Mutating a minibinder against a Thiomicrospira RNA-binding protein

The target was an RNA-binding protein from Thiomicrospira, possibly a single domain of it.

Target sequence: MTTLTKTQLKYLKGLGHHLNPVILVGAQGITDNLLKELNNALSHHELIKIKIAHDDRDARRAMNDEILTASKAQLVGAIGKTFILYRTNPKEPKISLPR

Starting binder, a 94-residue minibinder: SEEEEEKEELKEFAKRLGIKSKAYRQRKFLAVRLKKGDDWLLIILQERKDGSWQLFAFYNKNGKPHYFKRRLKKLSTRELYEIARRVILRILGQ

Here is the predicted structure of the unmutated complex.
């Protein structure tokens, strides 16, 4: 997996800050259907925002870590209960990263 | 390898209890997702900077979500998987 540079990370954070969450991790937890939806969203958009509806911040981080591992995505930023995830689609690139 | 043997043993343990399982292992992280009927369990074990481990358990029983966390000591690979099996049995066993 290609590591994002500091410049690329800052660029993606700027883009991601304006996104609305497209996936809610709620009472049903992390299901196969959720991961399938996540994979589709990452393939289509490359940069997405998700919300993890859990009151404990340590629990939210742990759940996000599992999501990152399962989807092979990278963490771009975290604000409150929201997380910005990135995964390139090399067959159909959507986002041009700076050098 | 010990990791692959422990991972396979965990899958067989769950299977004998009628539980579907999927495990993800990284250097400082073990996650196990389990399903038994409508009940589900997510176990996350994470190594802290000081070498101790943190357990998170997220599960659904009878349509209601539950959650607990517990700080653990420094653990060997075998101990990590033994703890995971113990949590599986406690929450989804019977």
């Amino acid at each position: 997996m290609t590591t994002l540079t500091k410049t690329q990370l800052k660029y993606l954070k700027g883009l991601g800050h304006h996104l609305n969450p497209v996936i809610l991790v709620g009472a049903q937890g992390i299901t196969d259907n959720l991961l399938k939806e996540l994979n589709n969203a990452l393939s289509h958009h490359e940069l997405i925002k998700i919300k993890i509806a859990h009151d404990d911040r340590d629990a939210r981080r742990a759940m996000n870590d599992e999501i990152l591992t399962a989807s092979k995505a990278q963490l771009v930023g975290a604000i409150g209960k929201t997380f910005i995830l990135y995964r390139t689609n090399p067959k159909e690139p959507k986002i041009s990263l700076p050098r | 390898s010990e990791e692959e043997e422990e991972k396979e043993e965990l899958k067989e343990f769950a299977k004998r209890l009628g539980i579907k399982s999927k495990a993800y292992r990284q250097r400082k992280f073990l996650a196990v997702r389990l399903k038994k009927g409508d009940d589900w369990l997510l176990i996350i074990l994470q190594e802290r900077k000081d070498g101790s481990w943190q357990l998170f358990a997220f599960y659904n029983k009878n349509g209601k979500p539950h959650y607990f966390k517990r700080r653990l000591k420094k653990l060997s690979t075998r101990e990590l998987y033994e703890i995971a099996r113990r949590v599986i049995l406690r929450i989804l066993g019977q």

Every complex described here was modeled, and every binding outcome is a prediction drawn from those models, not a measurement.

The first mutant changed the binder's R to F at position 33, on strand 2, and Y to F at position 67, on strand 5. R33 had formed salt bridges with target D32 and E66, while Y67 lay against target H54, D56 and A59 and hydrogen-bonded to D56. The calculation strongly disfavored the pair, and no reliable binding arrangement emerged. Phenylalanine supplies neither a charge nor a hydroxyl, so lost polar pairing was a plausible cause.

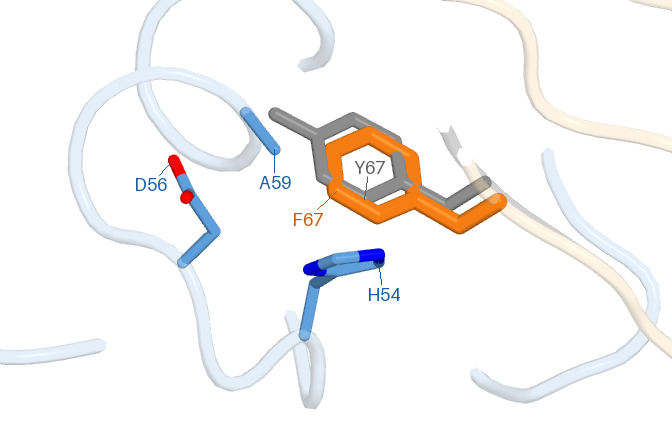
Binder Y to F at position 67 beside target H54, D56 and A59, with the old side chain gray, the new one orange and target residues blue. The close-ups each come from a single predicted structure, whose polar contacts are dashed; the text counts only contacts that most of the models share.

Again from the starting design came F to P at position 29, on strand 2, with K to R at position 69, on strand 5. F29 had rested against target D65 and E66, and K69 had formed salt bridges with target D56 and D58. This mutant ranked lower, and its placement was uncertain. Proline lacks a backbone NH and may have disturbed the strand, though either mutation could have contributed.

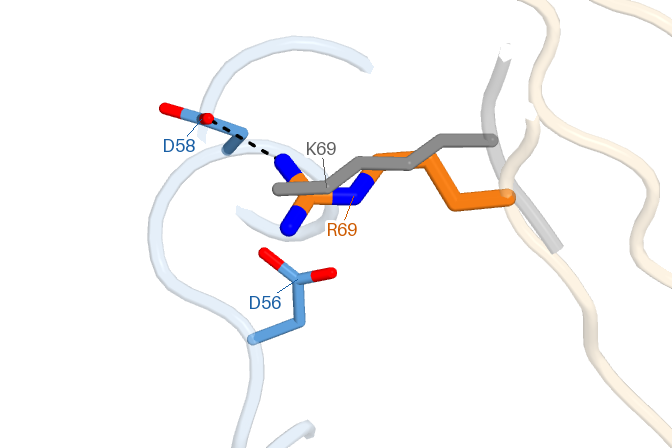
K to R at binder position 69, with target D56 and D58.

Next was a single mutation on strand 2, A to G at position 31, where the alanine only grazed target E66. The result was a large predicted gain, and the mutant became the best design so far. Glycine itself made little contact, but its neighbors shifted. Binder Q26 and F29 reached target T69, and R33 hydrogen-bonded to the backbone of target I30, while Y24 left target E66. Removing the methyl group probably let the sheet settle more comfortably against the target helix.

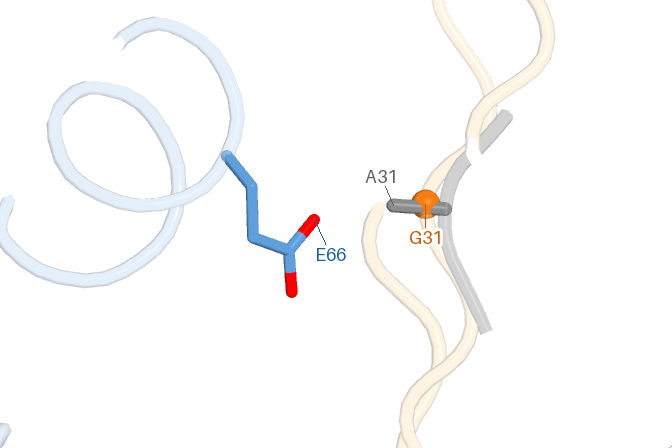
A to G at binder position 31, near target E66.

With G31 carried forward, Q to N at position 26, on strand 1, was combined with F to K at position 29. Both old residues had touched target T69, and F29 also covered target D65 and E66. The combination was expected to reduce affinity. K29 formed salt bridges with D65 and E66 and a hydrogen bond to T69, but the shorter N26 had no lasting contact, and binder R33 lost its backbone hydrogen bond. Exposed salt bridges often repay little of the cost of shedding water, which may explain why they did not compensate.

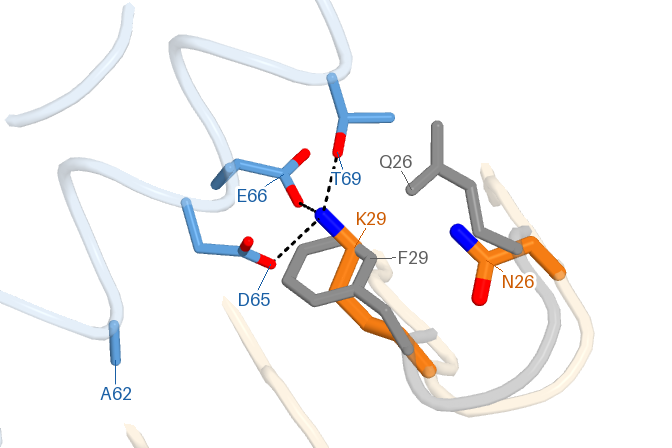
Q to N at binder position 26 and F to K at 29, with target A62, D65, E66 and T69.

Another mutant paired Y to F at position 24, on strand 1, with F to D at position 58, on strand 4. Y24 had leaned on target T69 and A70, and F58 on target H54, A59 and M63. It ranked far lower and could not be placed reliably. A carboxylate facing a largely nonpolar patch seemed the likelier problem, but the mutations were not tested apart.

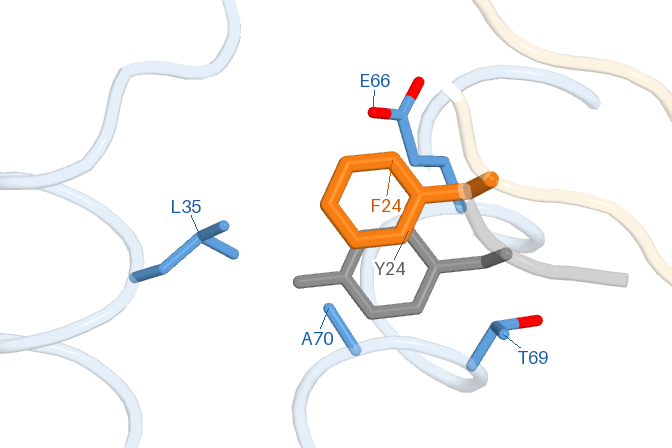
Y to F at binder position 24, with target L35, E66, T69 and A70.

R to L at position 33 was then made alone. The arginine had bridged target D32 and E66, hydrogen-bonded to the backbone of target I30, and lain along I30 and E66. A large predicted loss followed. Leucine kept only the nonpolar contact with I30, and binder F29 and L42 slipped off target T69 and M63, respectively. This suggested that the position needed arginine's charged, hydrogen-bonding tip as well as its carbon chain.

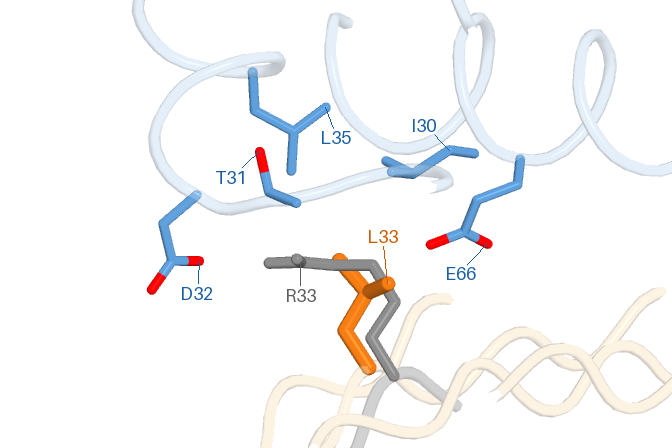
R to L at binder position 33, with target I30, T31, D32, L35 and E66.

G to V at position 31 came together with Y to F at position 67. G31 had scarcely met target E66, whereas Y67 touched target H54, D56 and A59 and hydrogen-bonded to D56. The mutant was heavily disfavored by the calculation. V31 now pressed on E66, and binder F29 and R33 lost their close packing with that residue. F67 kept D56 and A59 but lost H54 and the hydrogen bond. Crowding at 31 would fit the earlier preference for glycine, although the missing hydroxyl could also have mattered.

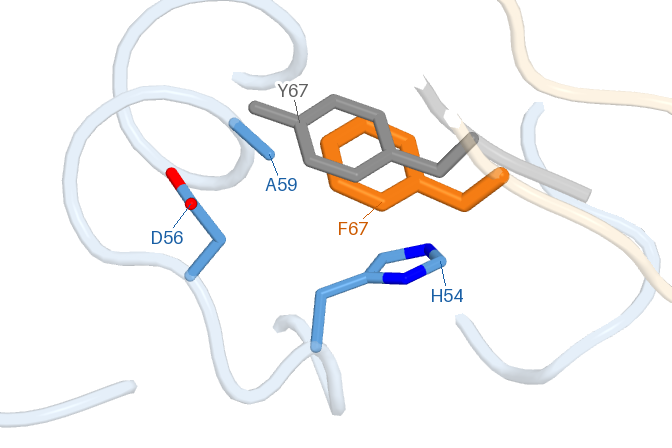
Y to F at binder position 67, with target H54, D56 and A59.

The next mutant carried Y to K at position 24 and R to M at position 33. Y24 had contacted target T69 and A70, and R33 had engaged target I30, D32 and E66. These mutations were expected to hurt badly, and the modeled complex was unreliable. Methionine is long but uncharged, so the result agreed with the other replacements of R33. The lysine's share remained unknown.

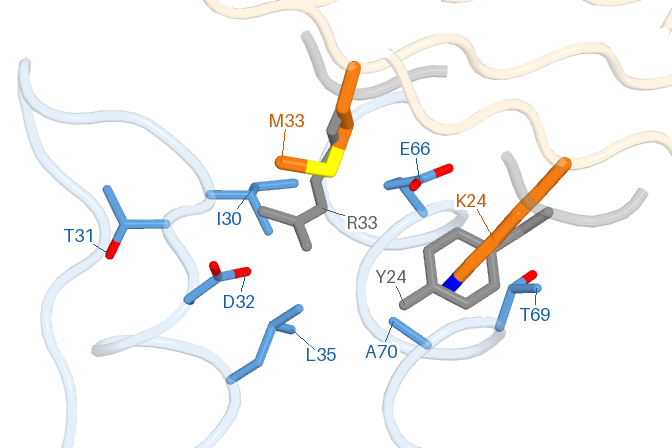
Y to K at binder position 24 and R to M at 33, with target I30, T31, D32, L35, E66, T69 and A70.

L to P at position 42, on strand 3, was joined by F to L at position 58. L42 had nestled against target I30, M63 and E66, and F58 against target H54, A59 and M63. The pair ranked much lower, with no convincing fit to the target. Proline may have disrupted a central strand, and leucine may have covered the patch less fully than a ring.

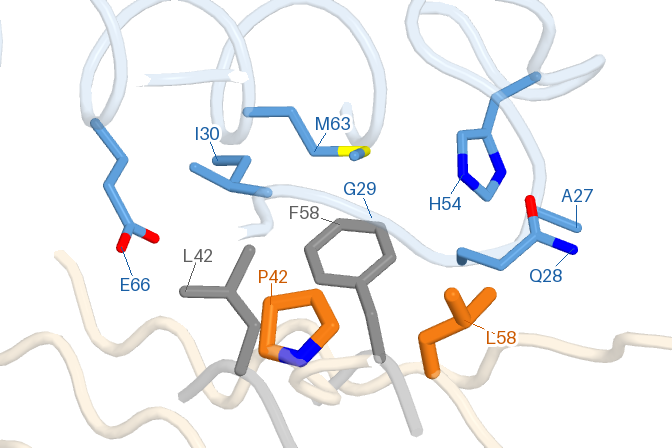
L to P at binder position 42 and F to L at 58, with target A27, Q28, G29, I30, H54, M63 and E66.

Also on strand 3, I to D at position 44 replaced a side chain that had sat against target A62. This lone mutation was expected to reduce affinity sharply, and it left the binder's placement in doubt. Aspartate would probably have been partly buried beside a methyl group and near the acidic target E66, a poor setting for a negative charge.

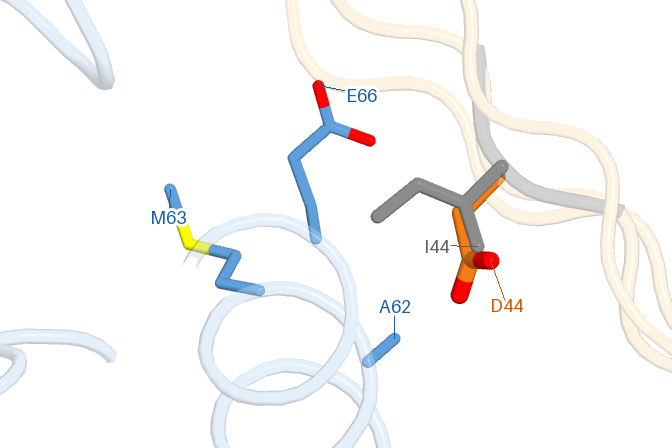
I to D at binder position 44, laid onto the earlier design's pose, with target A62, M63 and E66.

K to R at position 69 returned, this time by itself. The lysine had paired with target D56 and D58. The calculation disfavored the swap. Arginine preserved both salt bridges and added packing against D58, so the contacts did not explain the result.

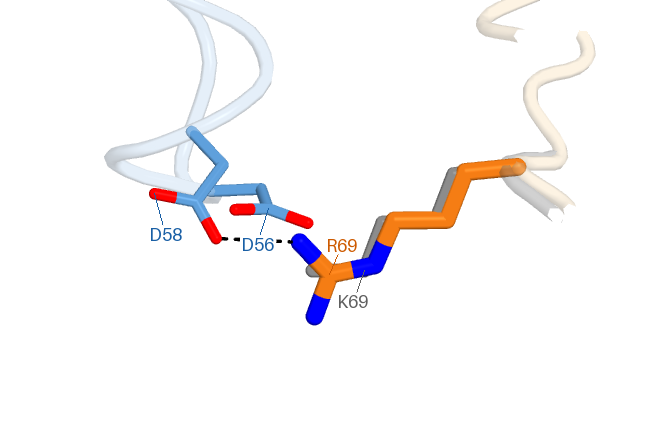
K to R at binder position 69, with target D56 and D58.

Q to Y at position 26 altered a residue that had touched target T69. The predicted loss was large. Tyrosine found no stable partner, while binder R33 lost its packing against target I30 and L42 lost target M63. Since asparagine had also failed to hold T69, glutamine's length and flexibility may have suited this spot.

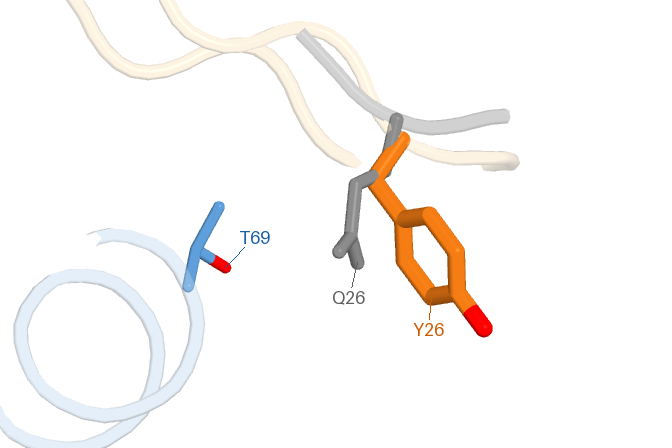
Q to Y at binder position 26, with target T69.

F to L at position 29 was next combined with L to I at position 42. F29 had spanned target D65, E66 and T69, and L42 had met target I30, M63 and E66. This mutant ranked far below the best design so far. L29 kept only D65, I42 shifted to target G29 and I30, and binder R33 lost its salt bridge to E66. Binder Q26 gained a hydrogen bond to T69 and I44 reached E66, but these apparently did not offset the losses.

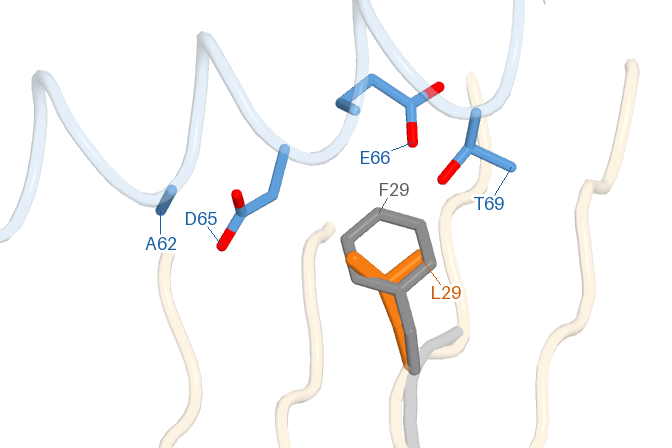
F to L at binder position 29, with target A62, D65, E66 and T69.

The same positions then received F to K at 29 and L to K at 42, replacing the ring on target D65, E66 and T69 and the leucine on target I30, M63 and E66. The calculation came out strongly against them. Both lysines formed salt bridges with E66, but K42 gave up I30 and M63, Q26 left T69, and R33 lost its backbone hydrogen bond. Even beside an acidic residue, added charge seemed a poor substitute for nonpolar packing.

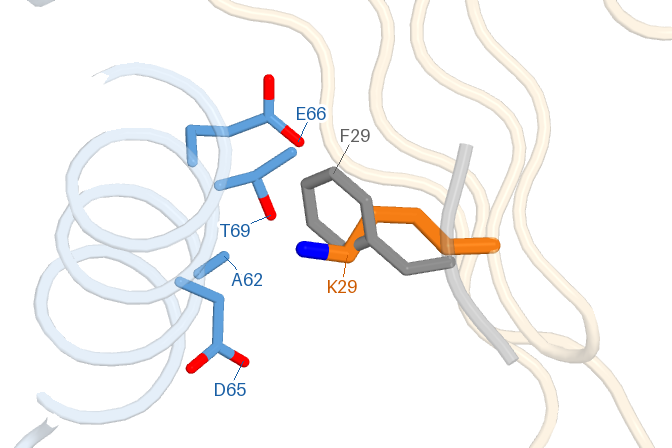
F to K at binder position 29, with target A62, D65, E66 and T69.

Q to M at position 46, on strand 3, was tried with P to N at position 65, on strand 5. Q46 had hydrogen-bonded to target D65, and binder P65 had no consistent contact. The pair was expected to enhance affinity and became the best design so far. M46 lay against target A62, and N65 hydrogen-bonded to the backbone of target A27. Binder K22 gained a salt bridge with target D32, while L42 lost target M63. Better nonpolar cover and a new backbone bond were both plausible reasons, and neither was isolated.

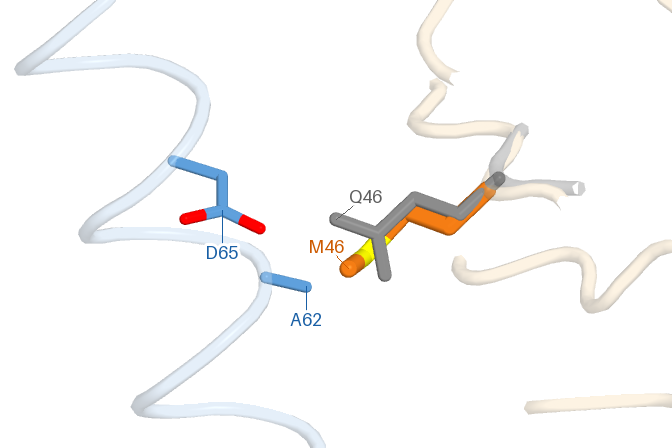
Q to M at binder position 46, with target A62 and D65.

With M46 and N65 retained, W to R at position 40, on strand 3, accompanied F to L at position 58. W40 had covered the target loop at Q28 and G29, and F58 had touched target H54, A59 and M63. A steep predicted loss resulted, without a trustworthy complex. Flat rings can lie closely against shallow surfaces, and losing either may have loosened the fit.

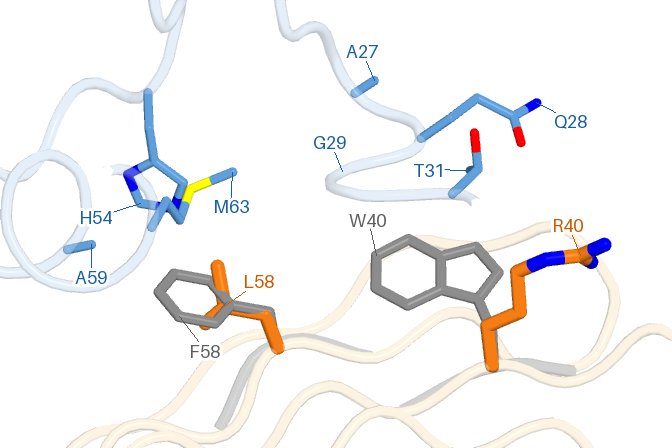
W to R at binder position 40 and F to L at 58, with target A27, Q28, G29, T31, H54, A59 and M63.

On strand 4, F to Q at position 56 was paired with F to W at position 58. F56 had rested on target D58, A59 and A62, beside F58 on target H54, A59 and M63. The mutant ranked much lower, and its docking was uncertain. Glutamine may have been too polar for the alanines, or tryptophan too bulky for its space.

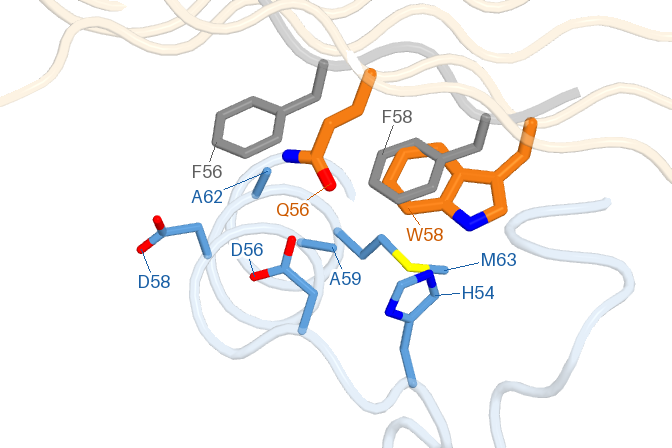
F to Q at binder position 56 and F to W at 58, with target H54, D56, D58, A59, A62 and M63.

Y to T at position 24 came with F to L at position 29. Y24 had contacted target T69 and A70, and F29 target D65, E66 and T69. This mutant was favored by the calculation and became the best design so far. T24 kept both contacts and added packing and a hydrogen bond with E66, while L29 touched only D65. Binder Q26 hydrogen-bonded to T69, I44 reached target M63 and M46 reached D65, though R33 and L42 lost packing with E66. Smaller side chains may have let the sheet sit closer. L29 had earlier appeared in a strongly disfavored mutant, so its value probably depended on its neighbors.

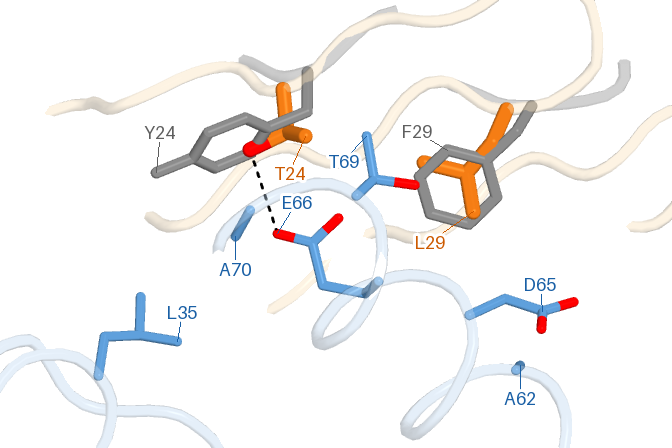
Y to T at binder position 24 and F to L at 29, with target L35, A62, D65, E66, T69 and A70.

That mutant was the best overall, carrying T24, L29, G31, M46 and N65. It ranked far above the starting design, and its interface was predicted with confidence.

Final binder: SEEEEEKEELKEFAKRLGIKSKATRQRKLLGVRLKKGDDWLLIILMERKDGSWQLFAFYNKNGKNHYFKRRLKKLSTRELYEIARRVILRILGQ

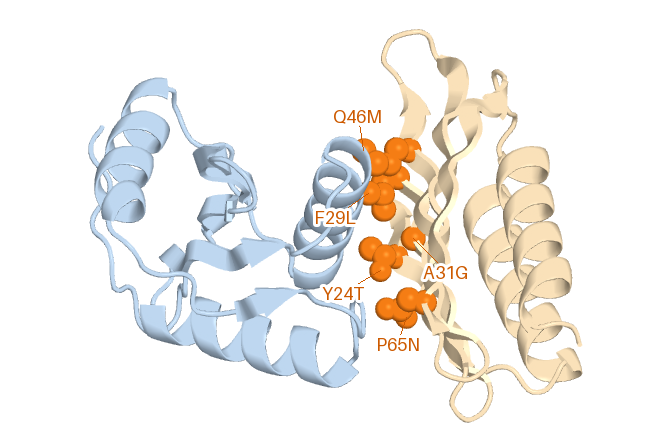
The final complex, with the target pale blue, the binder pale orange and side chains that differ from the start as orange spheres.

Overall, the predictions favored a nonpolar center on the binder's sheet. L42, I44, M46, F56 and F58 covered target I30, A59, A62 and M63, with W40 over the loop at Q28 and G29. Around that center they favored particular polar partners: R33 for target D32 and E66, K69 for D56 and D58, and Q26 for T69. Y67 supplied a hydroxyl for target D56, although it was never mutated alone.

The calculation also preferred room near target E66, most clearly glycine at 31. Threonine at 24 with leucine at 29, and methionine at 46 with asparagine at 65, were supported only as pairs. It disfavored uncharged residues at 33, arginine at 69, tyrosine at 26 and aspartate at 44, along with mutants that put proline in the contacting strands, replaced F58, or traded nonpolar packing for extra salt bridges.